# A minibinder against a helical patch of an AB hydrolase

A phenylalanine stands where a loop turns into a helix on the AB hydrolase-1 domain-containing protein from Candidatus Thermoplasmatota. That helix is the site approached here by an 86-residue minibinder.

Target sequence: MIYLIHGLNGFASEWKPFIEYFKKKGYQCNAVELKEGMNLRKTCFQDYVDKIMSMVSKDDIVIGHSMGGLIVQKVMETTKIKAGVCICPAPPRGIDLRSLSFLSQIRYIPFIIARIPFLPTFSLAQDRLLNDLSVKDARKRYNMLQKQSAKVTYEVLKQKVSVDEKKISCPMFFIARQNDLMISPSIVKRVAEKYHAPMKTFPGNHHIYTDSELISNEIYNFIKSLS

Starting binder: MGNYTEAELREAVARNLRLIFGEEAVNERNIRRMVEELKEGMRKDPDDVFDILRNAYHALRAAGDREGARATYRLLRLFFADFEAD

The phenylalanine is target F102. It follows loop residues S99, L100 and S101, and its helix continues through L103, Q105, I106, R107, I109, P110 and I113, a mostly hydrophobic surface. Binder helices 1 and 2 gather around F102, while helix 3 lies along the later turns.

All structures and effects described here come from computational prediction, and none has been confirmed by experiment. Each step alters the baseline, meaning the best design so far, and is compared with it.

## Helix 2 and the start of the target helix

Step 1 combines F21D in binder helix 1 with E37K in helix 2, and the modelled interaction gets much weaker. In the baseline, F21 rests against target F102, Q105 and I106. E37 lies against target S101 and F102 and hydrogen-bonds to the backbone of F102 and L103. The variant cannot be placed reliably, so its contacts are unknown. Either a charge among hydrophobic residues or the loss of a hydrogen-bond acceptor could be responsible.

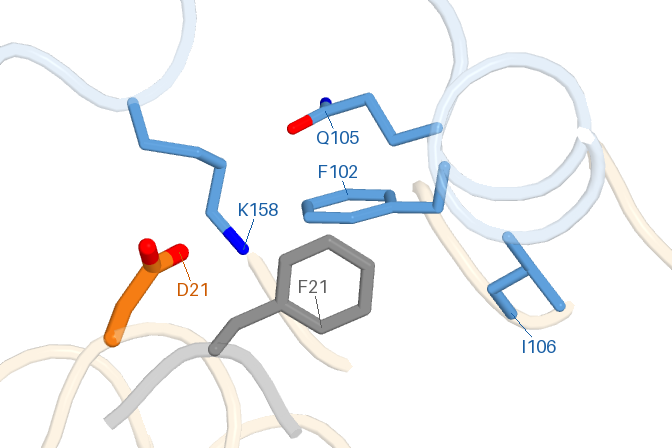
F21D is overlaid on the baseline pose near target F102, Q105, I106 and K158, with the old side chain gray, the new one orange and target residues blue. Dashes in these pictures mark polar contacts in a single prediction; the discussion ignores those that don't recur across predictions.

Step 2 pairs E37I with A56W in helix 3, making the modelled interaction far weaker. No dependable arrangement emerges. An isoleucine side chain cannot hydrogen-bond, and tryptophan may be too bulky where alanine met target I109, but these effects cannot be separated.

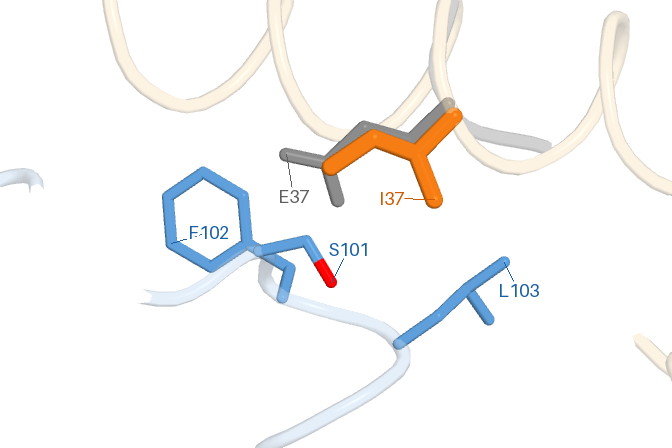
E37I is overlaid on the baseline pose beside target S101, F102 and L103.

Step 3 makes E37S alone. The modelled interaction weakens greatly, and the binder's placement is uncertain. Backbone NH groups in the first turn of a helix lack partners within that helix, and a carboxylate suits them well. Binder E37 probably caps the target helix this way, whereas serine is short and uncharged.

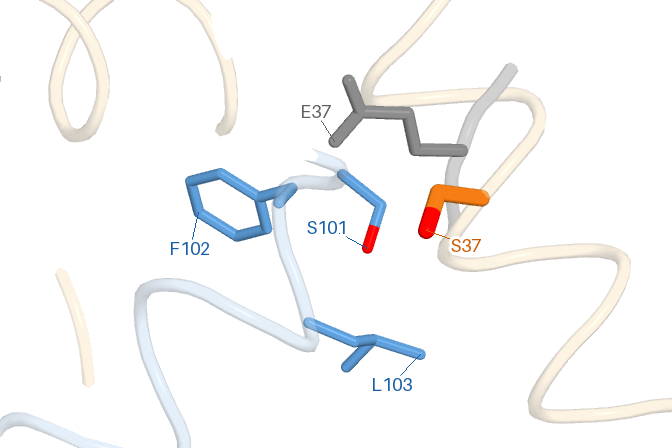
E37S is shown with target S101, F102 and L103.

Step 4 introduces V49Q in helix 3, and the modelled interaction becomes much weaker. V49 has no consistent contact with the target and the variant has no trustworthy pose, so contacts do not explain the result. A polar side chain here may disturb the binder's own packing.

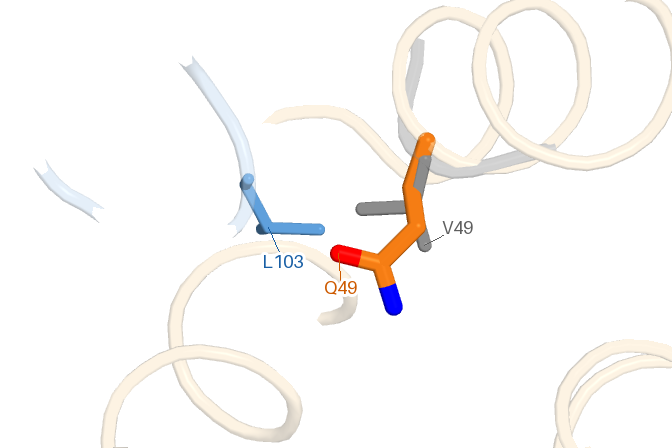
V49Q is superimposed on the baseline pose near target L103.

## Around target F102 and L103

Step 5 brings M34F in helix 2 together with D65N in a loop, and the modelled interaction gets stronger. M34 touched target F102, while F34 reaches L103 and I106 as well. Binder position 65 makes no lasting target contact before or after. A broad ring filling the hydrophobic space is a plausible explanation, although neither substitution is tested alone. Both enter the baseline.

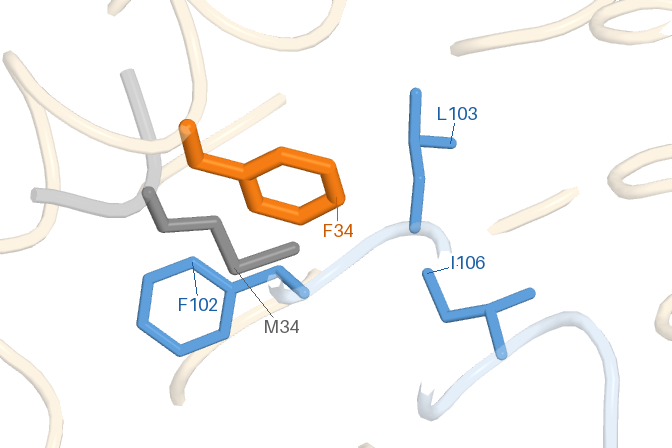
M34F is shown with target F102, L103 and I106.

With E37T in step 6, the modelled interaction is far weaker, and the complex is no longer predicted with confidence. Like serine, threonine offers a hydroxyl but presumably lacks the reach and charge to engage the target backbone at F102 and L103.

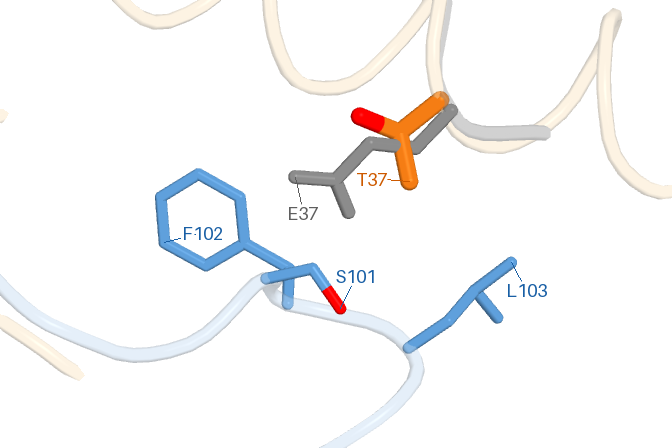
E37T is overlaid on the baseline pose next to target S101, F102 and L103.

Step 7 makes N30V and E37D, both in helix 2, and the modelled interaction weakens sharply. D37 still touches target S101 and bonds to the F102 backbone, but loses the bond to L103 and the packing against F102. V30 gives up the asparagine's contact with F102. Elsewhere, binder F21 parts from target Q105 and binder F34 from L103, which binder I52 now touches. Aspartate keeps the charge on a shorter chain, suggesting that reach matters, though N30V may share the blame.

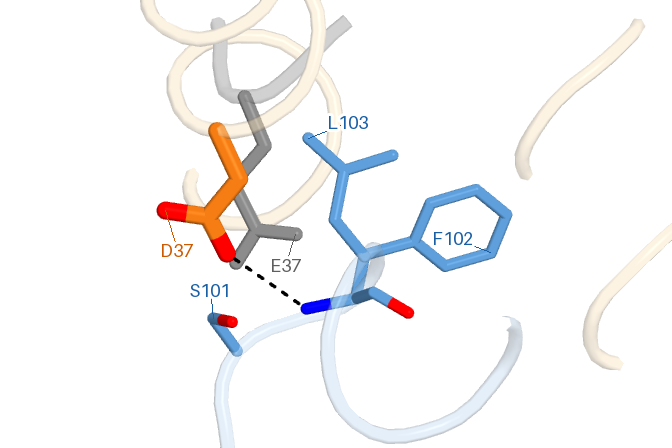
E37D is shown with target S101, F102 and L103.

Step 8 changes neighbours in helix 2, E37H and L38K, giving a much weaker modelled interaction with no settled pose. Histidine is probably a poor replacement for the capping carboxylate, and lysine puts a charge where leucine lay against hydrophobic target L103.

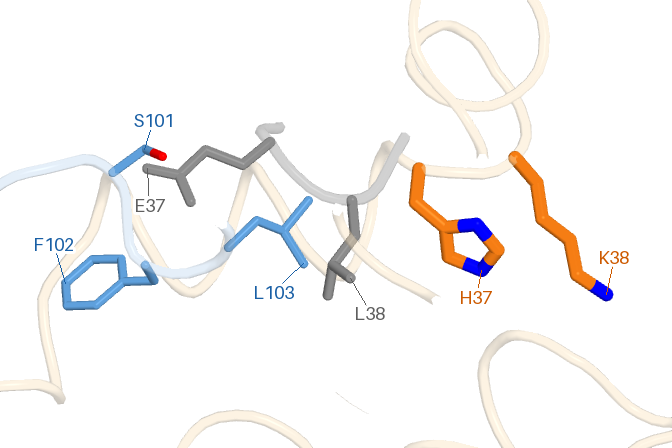
E37H and L38K are superimposed on the baseline pose near target S101, F102 and L103.

In step 9, E37K and A56L together leave the modelled interaction far weaker. The new contacts cannot be read reliably. Lysine's charged amine cannot accept hydrogen bonds from the target backbone, and leucine may crowd target I109.

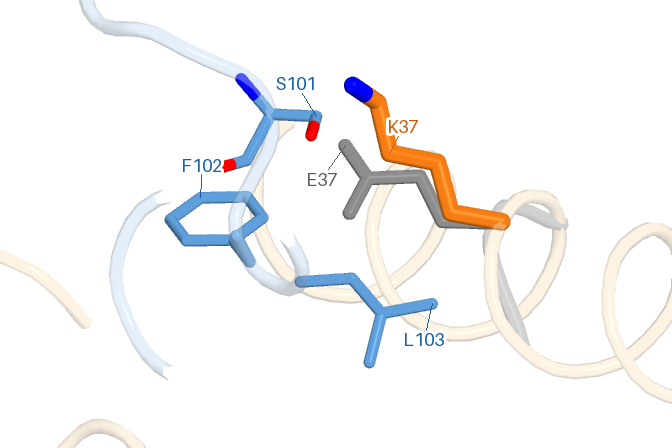
E37K is overlaid on the baseline pose beside target S101, F102 and L103.

Step 10 joins E37L to L53F in helix 3. The modelled interaction gets much weaker, without a credible placement. Leucine at 37 has roughly glutamate's bulk but none of its polarity. Binder L53 only grazes target L103 and I106, and the effect of a ring there cannot be told apart from the loss of E37.

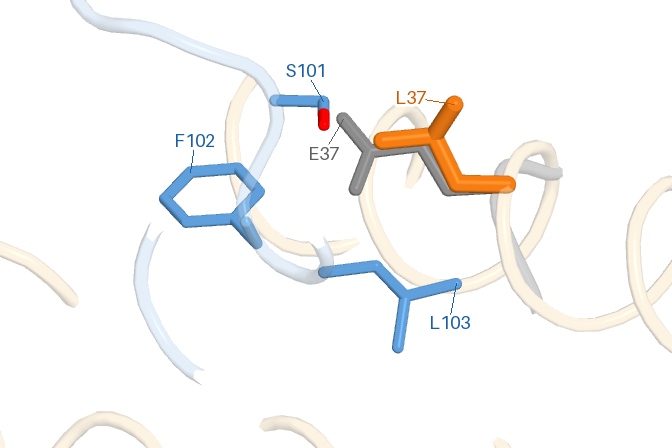
E37L is laid over the baseline pose near target S101, F102 and L103.

## The charged flanks of the site

Step 11 combines E37I with D48S in helix 3, and the modelled interaction weakens greatly. The pose is again uncertain. The substitutions remove both the carboxylate that meets the target backbone and the one that forms a salt bridge with target R107, so either loss may contribute.

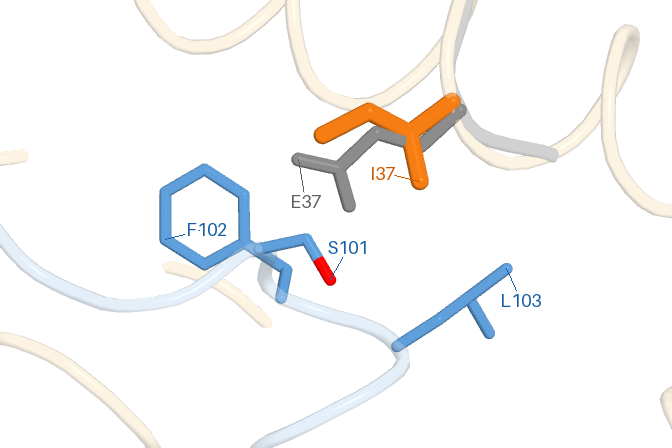
E37I is superimposed on the baseline pose with target S101, F102 and L103.

Step 12 makes F21K, and the modelled interaction gets weaker. K21 still lies against target F102 and gains a salt bridge with target D96, but loses the ring's contacts with Q105 and I106. Binder L19 now meets target I109, and binder I20 meets F102 and I106. These additions apparently fail to repay the lost aromatic packing, perhaps because an ion pair competes with water.

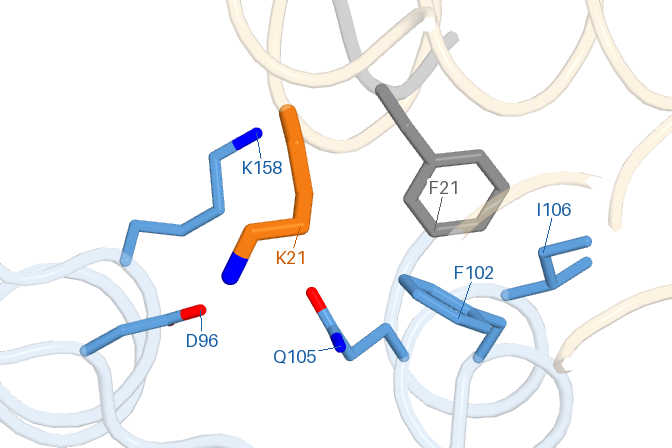
F21K is shown with target D96, F102, Q105, I106 and K158.

D48E, in step 13, makes the modelled interaction stronger. The salt bridge with target R107 persists, and binder R33 gains a hydrogen bond to target S99 elsewhere in the site. The extra methylene may let the charges meet more comfortably and the binder settle against the loop. E48 joins the baseline.

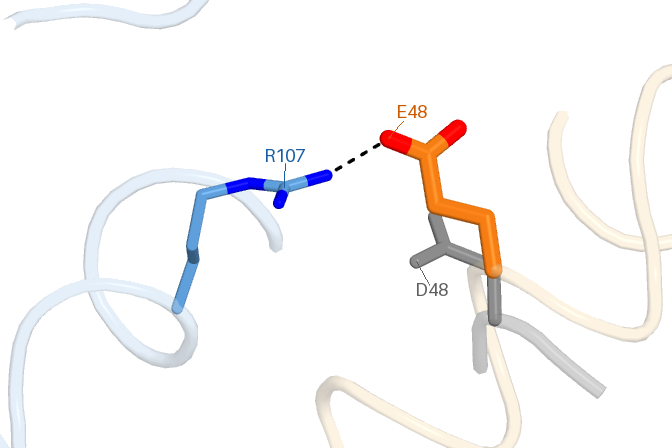
D48E is shown with target R107.

## An outlying loop and the pocket for F102

Step 14 places A81S in a binder loop, and the modelled interaction is essentially unchanged. Neither alanine nor serine holds a contact with the target, which fits a neutral result. The baseline keeps A81.

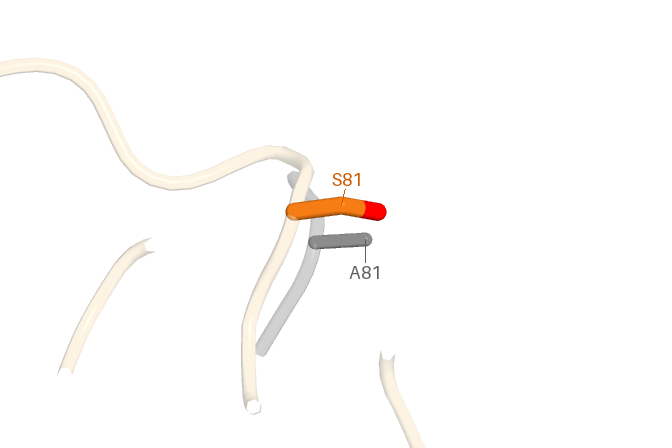
A81S is shown with no target residue near enough to draw.

Step 15 pairs N16K in helix 1 with F34Y, and the modelled interaction becomes much weaker. N16 only brushed target I106, whereas K16 presses against F102 and I106. F34 touches both of these in the current baseline, but Y34 keeps only F102. Binder F21 also loses I106, and binder N30 and R33 lose F102, while binder L38, L53 and L60 gain contacts with target F102, I106 and I113, respectively. A hydroxyl or a charge in this hydrophobic pocket may force the rearrangement, but neither is isolated.

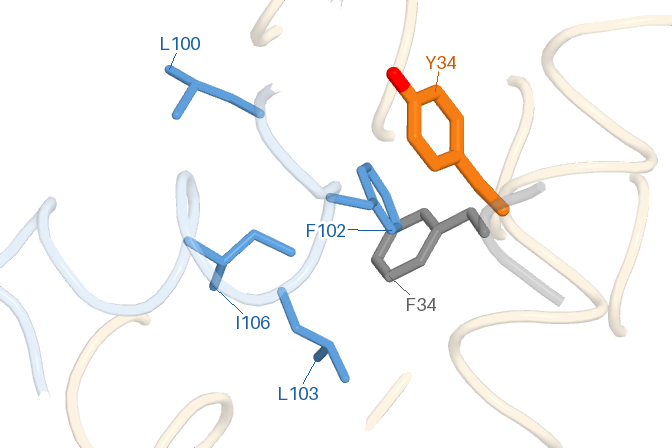
F34Y is shown with target L100, F102, L103 and I106.

## The whole interface

The best design carries M34F, D48E and D65N. Its modelled interaction is much stronger than the starting binder's, and its interface is predicted with confidence.

Final binder: MGNYTEAELREAVARNLRLIFGEEAVNERNIRRFVEELKEGMRKDPDEVFDILRNAYHALRAAGNREGARATYRLLRLFFADFEAD

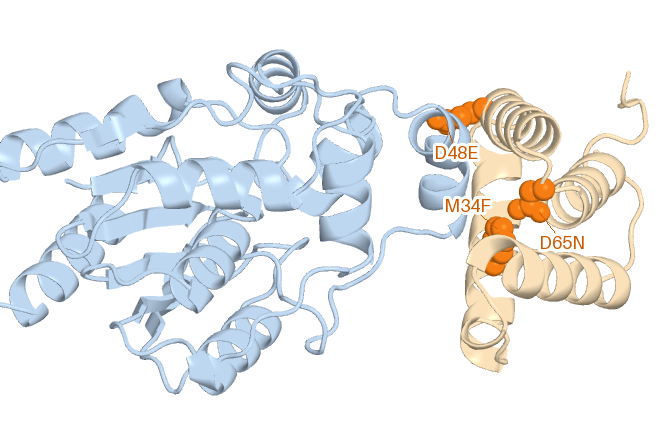
The final complex shows the target in pale blue and the binder in pale orange, with the side chains changed by M34F, D48E and D65N as orange spheres.

The predictions favor a binder with glutamate at 37, where its length and charge appear to suit the target backbone at F102 and L103. Every variant lacking it has a much weaker modelled interaction, although only serine and threonine are tested alone.

They also favor nonpolar cover for target F102, L103 and I106, supplied by binder phenylalanines at 21 and 34 along with L17, L38 and I52. Binder A59, L60 and A63 extend that cover to target P110, I109 and I113. At the edges, glutamate at 48 is preferred to aspartate opposite target R107, and binder R33 hydrogen-bonds to the target loop.

The predictions argue against replacing E37, putting a charge at 21, or exchanging V49 for glutamine despite its lack of a stable target contact. Bulk at 53 or 56, lysine at 16 or 38, valine at 30, serine at 48 and tyrosine at 34 call for caution, but each appears only alongside another substitution.